The target is prephenate dehydratase from Lactobacillaceae.

Target sequence: MQIHTLGPKTTDSYNAYQYACQHLEGVRKYDVSLHPSFQDIYAKLDQYHGDLFLVPVAYRNSDGTNWTDNNLIFGQQLSIVNCFHLPLRTMVLVQNKNCQNGRSIIHPSTIGILNNCLPTIDTQKIKFVTSKPLALSTFLEQHFQFGIFSYGDFEPHDTDQYQILTRLNPHMIWCLYQIK

Starting nanobody (VHH) sequence: QVQLQESGGGTVQPGGSLKLSCSAAPEILRRSNGMGWFRQAPGQEREFVAGILFVYGIMYYADSVKGRFTISRDNAMNAVYLQMNSVKAEDTAVYYCAADGGDIFSSDEEDYAYWGQGTQVTVSS

Computed backbone of the complex, before any changes:
Amino acid sequence: MQIHTLGPKTTDSYNAYQYACQHLEGVRKYDVSLHPSFQDIYAKLDQYHGDLFLVPVAYRNSDGTNWTDNNLIFGQQLSIVNCFHLPLRTMVLVQNKNCQNGRSIIHPSTIGILNNCLPTIDTQKIKFVTSKPLALSTFLEQHFQFGIFSYGDFEPHDTDQYQILTRLNPHMIWCLYQIK
Amino acid sequence: QVQLQESGGGTVQPGGSLKLSCSAAPEILRRSNGMGWFRQAPGQEREFVAGILFVYGIMYYADSVKGRFTISRDNAMNAVYLQMNSVKAEDTAVYYCAADGGDIFSSDEEDYAYWGQGTQVTVSS
Repeated sequence: MQIHTLGPKTTDSYNAYQYACQHLEGVRKYDVSLHPSFQDIYAKLDQYHGDLFLVPVAYRNSDGTNWTDNNLIFGQQLSIVNCFHLPLRTMVLVQNKNCQNGRSIIHPSTIGILNNCLPTIDTQKIKFVTSKPLALSTFLEQHFQFGIFSYGDFEPHDTDQYQILTRLNPHMIWCLYQIK
Repeated sequence: QVQLQESGGGTVQPGGSLKLSCSAAPEILRRSNGMGWFRQAPGQEREFVAGILFVYGIMYYADSVKGRFTISRDNAMNAVYLQMNSVKAEDTAVYYCAADGGDIFSSDEEDYAYWGQGTQVTVSS
């Protein structure tokens, strides 16, 4: 019997799995199965009868389908057996002090953070990437004044060049399903 | 073989309105995060006009068109539009629609893999 969620072990989803093992009765009985995407899990529910499935309620697929849509689409295959609050790992908004070009590199889900912290930002100077690790790698390799990414992934060698403008741990509700 | 197709170009009076459409092949839509409009006036470099990121509904505009142009998409996901209001003589150009087809969406034309053939917009009295 397995509990399915997003991998690898460095994800917030794996952290939420560990939290569930410590705080929710009966979860430790399940071996963890880590997937490359939540879409992969949803597509294979027929293969996972009796297993658990852990997903954040803020989940949104690349086609715009969100947790609410999937909850209704798969309603006859899934039962909610628990939910819990566990914040995401620390995210940072970082400024490169050697760059004054006004350009930002972010995942689109973080546009609200950028706008709240830098309300005069020029939207035309924002590049959007498909993943948060790509935001960090592009920020380090190209000339951007601002970027948003996970704190634990950010390892600058020259602390005088970079300034952390804000840190946050976004609130998250995690949904634990039983797969029927 | 047609991947992106613009329509709706034509002649419009200063201060008038015009609506451009762009349809995209389904495989282009599946590969892309968003679509944008660019324009090229005679003797000028091609410039960004407006962009729309499909997920999250983020829309953004060149300063020269803010408040006058609106980008939108059909909820059936077949087409993207550029509503041009309060047009000026400097809006005269060939308008191109483009799709990113990659991992980055921006206002830079280098980040767009797929391009339409363009439609002429002429603003004249």

Every structure described here, and every gain, loss or lack of change, is a computational estimate rather than a measurement.

What happens when the starting binder, the first reference, receives S106D and S107L in CDR3? The variant is expected to be a much weaker binder. In the reference, Ser106 rests against target Lys127 and Ser107 hydrogen-bonds to the backbone of target Gln124. The variant cannot be placed reliably on the target, so its contacts offer no explanation.

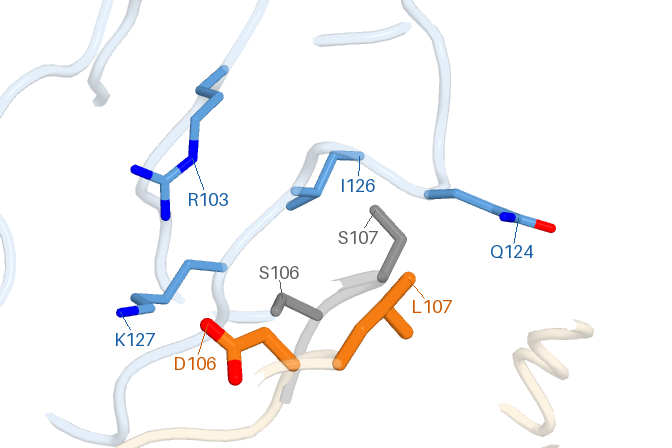
S106D and S107L near target Gln124 and Lys127, with old side chains in gray, new ones in orange and target residues in blue. In every panel, a dashed line is a polar contact in that particular model; a bond that most other predictions lack is treated as absent in the text.

How do G102P and D108Y, also in CDR3, fare? They are computed to be strongly unfavorable, and the binding geometry becomes uncertain. Gly102 only grazes target Thr130, but Asp108 forms salt bridges with target Arg103 and Lys127. Tyrosine cannot supply that charge, and proline may strain the loop; either could be responsible.

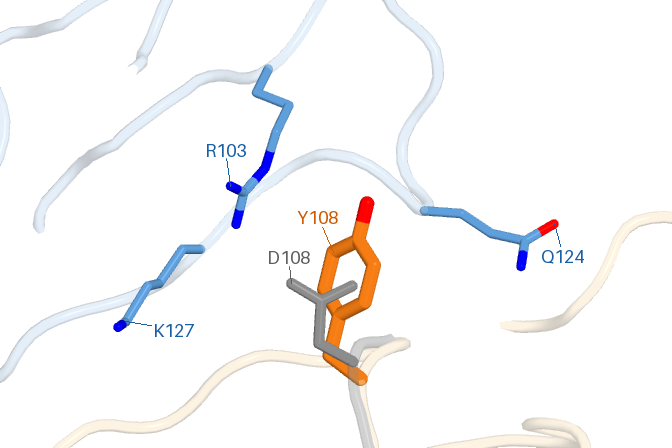
D108Y with target Arg103, Gln124 and Lys127.

What comes of pairing L29K in CDR1 with F105T in CDR3? This variant is expected to be a stronger binder and becomes the reference. Position 29 has no lasting target contact either way. Thr105, like phenylalanine, lies against target Phe128 and hydrogen-bonds to it, backbone to backbone. Elsewhere, binder Lys66 gains a salt bridge with target Asp122, and binder Ile104 reaches target Val129. Threonine may suit pairing with a strand, but this variant isolates neither substitution.

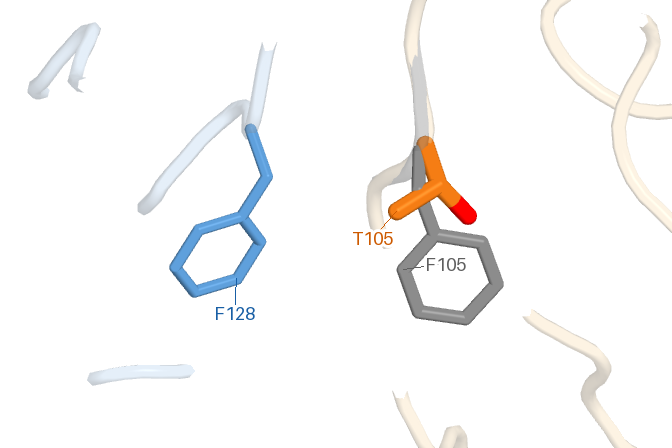
F105T beside target Phe128.

How does this reference respond to I104L and S107N in CDR3? The pair is computed to be highly unfavorable. Asn107 keeps serine's hydrogen bond to the target Gln124 backbone, while Leu104 retains target Val129 but loses Lys127. So modest a change hardly explains so large a drop.

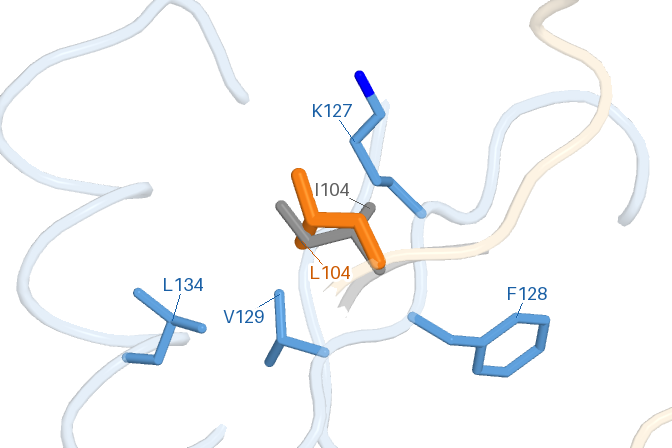
I104L among target Lys127, Phe128, Val129 and Leu134.

What about I104V alone? Its computed effect is roughly neutral, and Ile104 stays. Valine also keeps target Val129 and loses Lys127, so that loss probably does not explain the previous result. Leucine's different branching or S107N is a likelier cause.

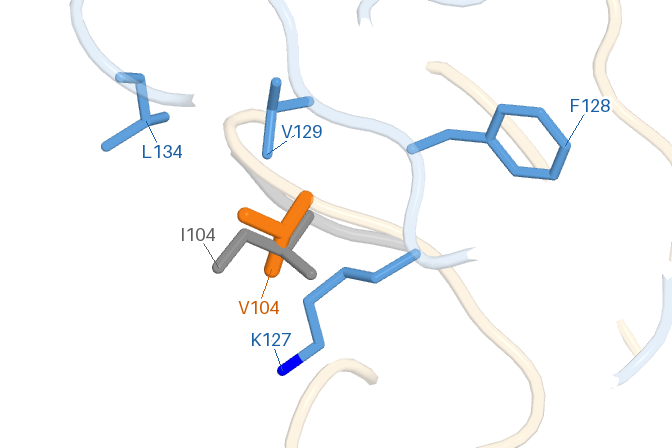
I104V among target Lys127, Phe128, Val129 and Leu134.

What is the effect of Y60D in CDR2 with S107R in CDR3? A weaker binder is expected. The Tyr60 ring lies against target Thr123 and Phe128, whereas the short aspartate makes no persistent contact. Arg107 touches target Gln124 but lacks serine's hydrogen bond. New contacts appear elsewhere but apparently do not offset the losses, which include binder Lys66's salt bridge.

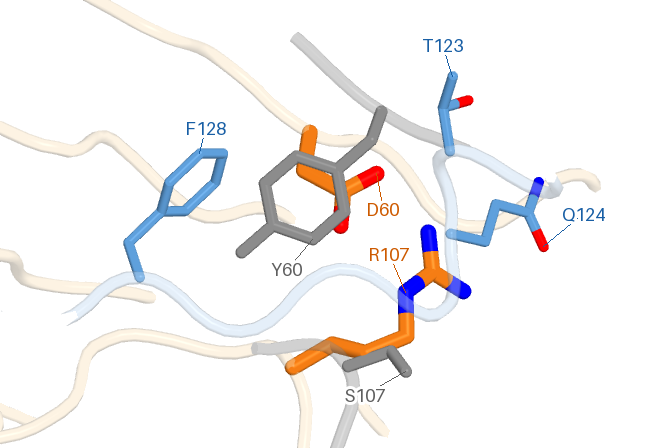
Y60D and S107R with target Thr123, Gln124 and Phe128.

How do the CDR3 substitutions D103E and T105R compare with the reference? Together they are computed to be very unfavorable. Position 103 loses its backbone hydrogen bond with target Thr130. Arg105 keeps the backbone bond with target Phe128, but neither it nor binder Tyr60 now nestles against that residue, suggesting a looser fit along this strand.

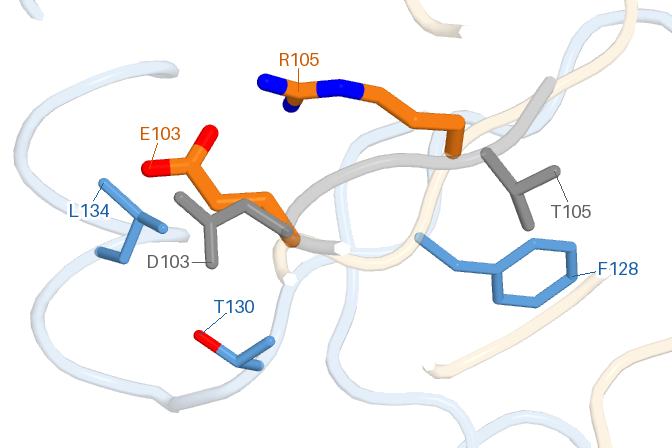
T105R and D103E with target Phe128, Thr130 and Leu134.

What does N33I do in CDR1? It is computed to be favorable and is carried forward. Asparagine only brushes target Thr130, whereas isoleucine settles against it, plausibly offering a better nonpolar partner for the threonine's methyl group.

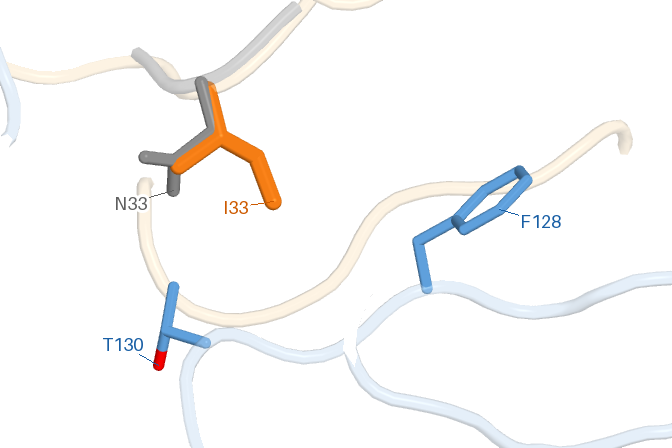
N33I near target Phe128 and Thr130.

What follows from T105G and D108Q in CDR3? The variant is expected to be a weaker binder. Glycine preserves the backbone bond with target Phe128 but has no side chain to lay against it. Neutral glutamine gives up the salt bridges with target Arg103 and Lys127. Both losses may contribute.

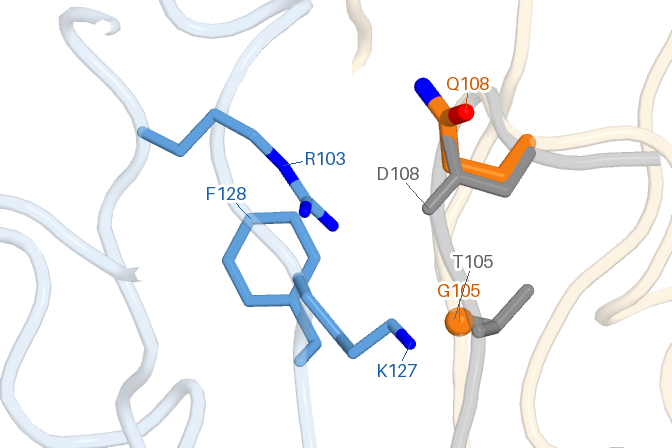
T105G and D108Q with target Arg103, Lys127 and Phe128.

And I33W in CDR1 combined with D108L in CDR3? A far weaker binder is expected. Tryptophan spreads beyond target Thr130 to Pro108, Phe128 and Val129, but leucine cannot form Asp108's salt bridges. Lost charge would fit the other variants at 108, although the bulky ring may carry its own cost.

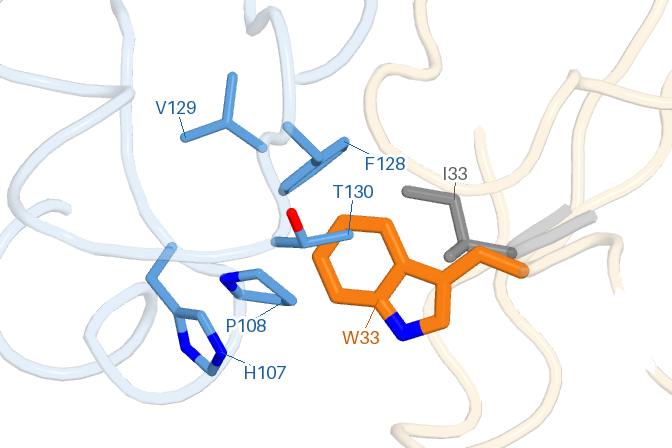
I33W with target Pro108, Phe128, Val129 and Thr130.

How does D103E behave by itself? Predicted binding is about the same, and the reference stands. Glutamate keeps the hydrogen bond with target Thr130, which uses only backbone atoms. The earlier drop with D103E and T105R therefore probably reflects the arginine or the combination.

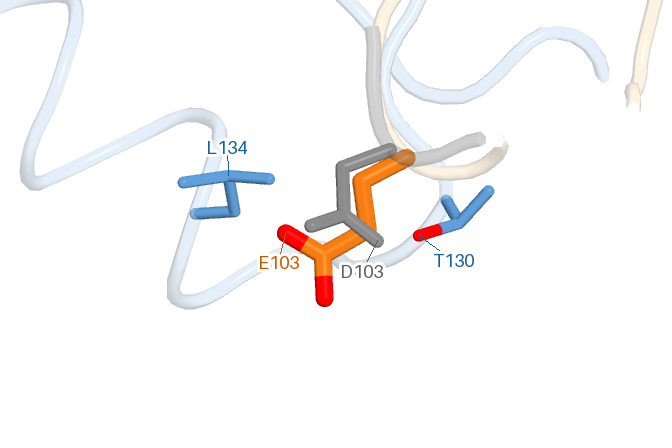
D103E near target Thr130 and Leu134.

What results from D111N in CDR3? The substitution is computed to be unfavorable. Asp111 forms a salt bridge with target Lys127, which the similarly sized but uncharged asparagine scarcely contacts. Binder Tyr60 also loses touch with target Gln124, but charge is the simplest explanation.

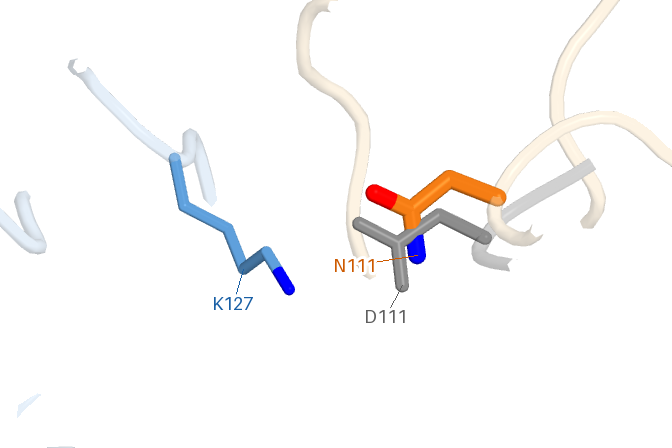
D111N beside target Lys127.

What if V55G in CDR2 accompanies D103E? The variant is expected to be a stronger binder, and both substitutions enter the reference. Val55 leans on Arg60, Ser62 and Gly64 in a target loop; Gly55 instead uses its backbone to hydrogen-bond with that Arg60 and the Ser62 backbone. Binder Tyr56 also gains contact with target Arg60, and binder Ile104 with target Leu134. Since D103E alone is neutral, glycine probably drives the gain by letting the loops approach more closely.

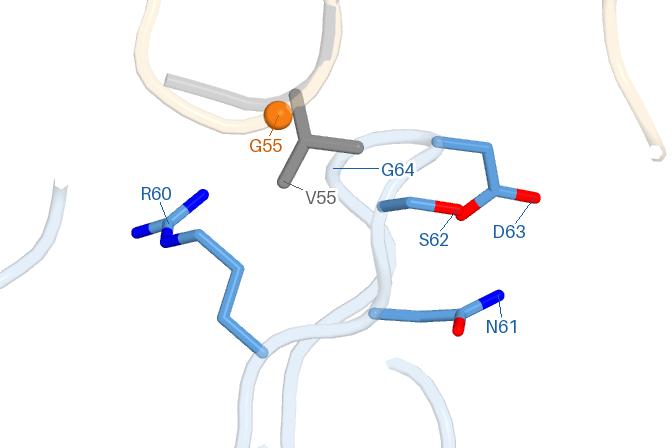
V55G beside the target loop from Arg60 to Gly64.

How do G55P and Y56P in CDR2 perform? They are computed to be unfavorable. Pro55 touches target Arg60 but loses glycine's hydrogen bonds, perhaps because proline is rigid and lacks a backbone NH. Tyr56 covers target Arg60, His107, Pro108 and Ser109, whereas its replacement merely skims Pro108.

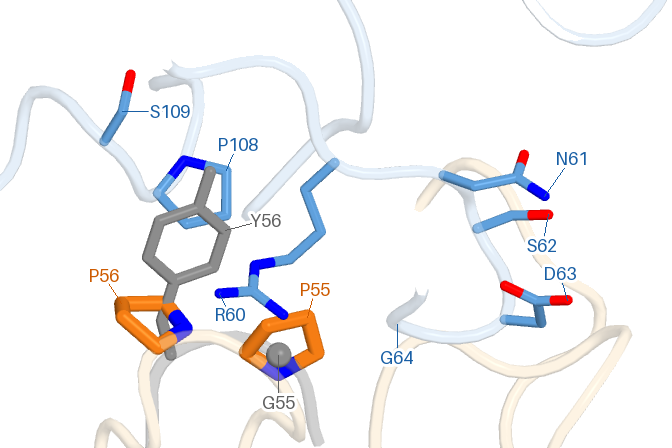
G55P and Y56P with target Arg60, Ser62, Pro108 and Ser109.

What is the outcome of L53S in CDR2? The binder is expected to be weaker. Leu53 sits against target Pro108 and Phe128, a nonpolar surface that small, polar serine hardly reaches. That lost coverage is the likely cause, though binder Ile104 also slips away from target Leu134.

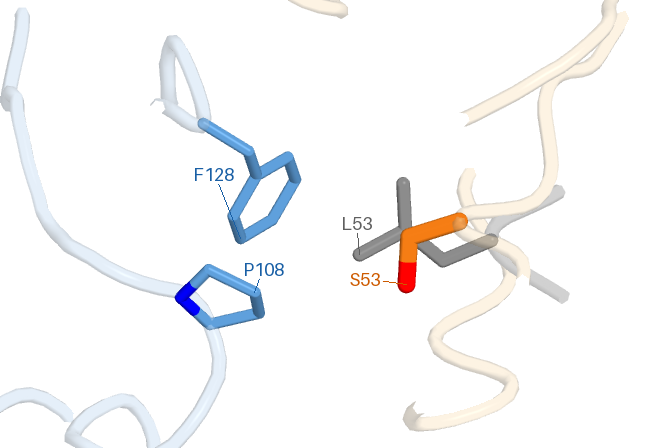
L53S near target Pro108 and Phe128.

Where do Y60H in CDR2 and E103L in CDR3 lead? The combination is computed to be unfavorable. His60 keeps target Thr123 but loses Gln124 and Phe128, and binder Ile104 loses target Leu134. Leu103 retains the backbone bond with target Thr130. The smaller ring at 60 is a plausible cause, but it is not tested alone.

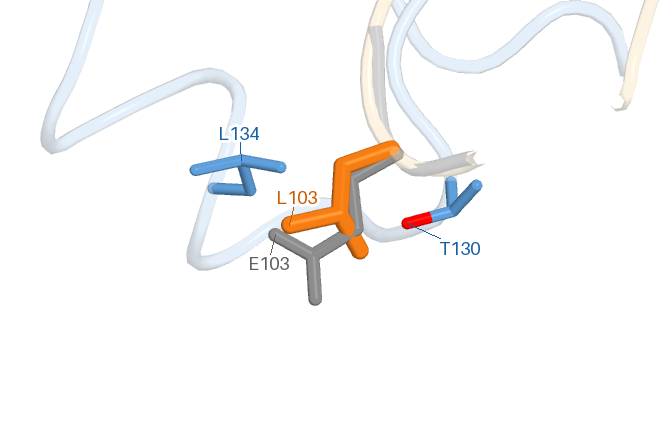
E103L near target Thr130 and Leu134.

What happens when T105F restores the starting residue in CDR3? A weaker binder is expected. Phenylalanine keeps the backbone bond with target Phe128 but here does not fit snugly against it. Binder Lys66 loses its salt bridge with target Asp122, and binder Ile104 its contact with target Leu134. This supports threonine as the source of the earlier gain alongside L29K.

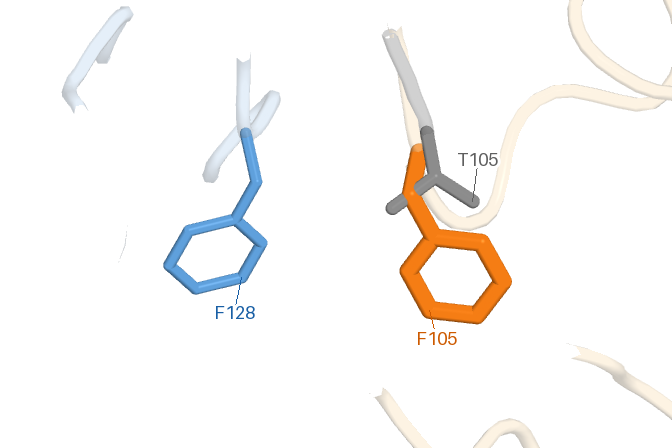
T105F beside target Phe128.

The best design overall carries L29K, N33I, V55G, D103E and F105T, and is expected to be a much stronger binder than the start, with a confidently modelled interface.

Final sequence: QVQLQESGGGTVQPGGSLKLSCSAAPEIKRRSIGMGWFRQAPGQEREFVAGILFGYGIMYYADSVKGRFTISRDNAMNAVYLQMNSVKAEDTAVYYCAADGGEITSSDEEDYAYWGQGTQVTVSS

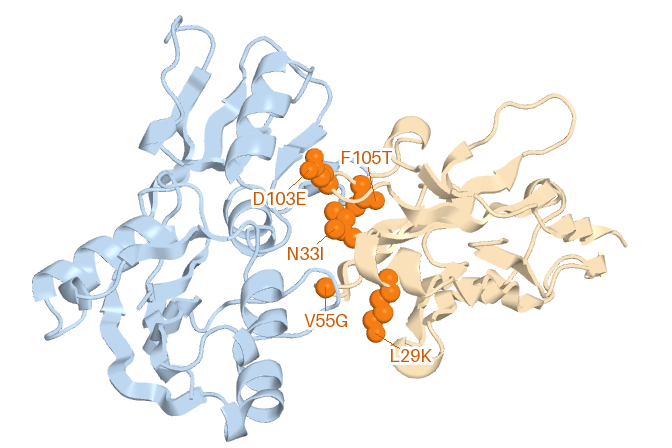
The final complex, with the target in pale blue, the binder in pale orange and side chains that differ from the start as orange spheres.

Against this target, the predictions favor a CDR3 whose backbone pairs with target Phe128 and Thr130. Threonine is preferred at binder position 105, while 103 accepts aspartate or glutamate and 104 isoleucine or valine. They favor acidic side chains at 108, facing target Arg103 and Lys127, and at 111, facing Lys127. Binder Leu53, Tyr56, Ile58 and Tyr60 supply nonpolar and aromatic cover around target Pro108 and Phe128. Isoleucine at 33 suits target Thr130, and glycine at 55 suits the target loop at Arg60 and Ser62.

The predictions argue against neutralizing binder Asp111, shrinking Leu53 to serine or returning phenylalanine to 105. On the less direct evidence of paired substitutions, they also discourage replacing Asp108, Ser107 or Tyr60, placing arginine or glycine at 105, and introducing prolines at 55 and 56.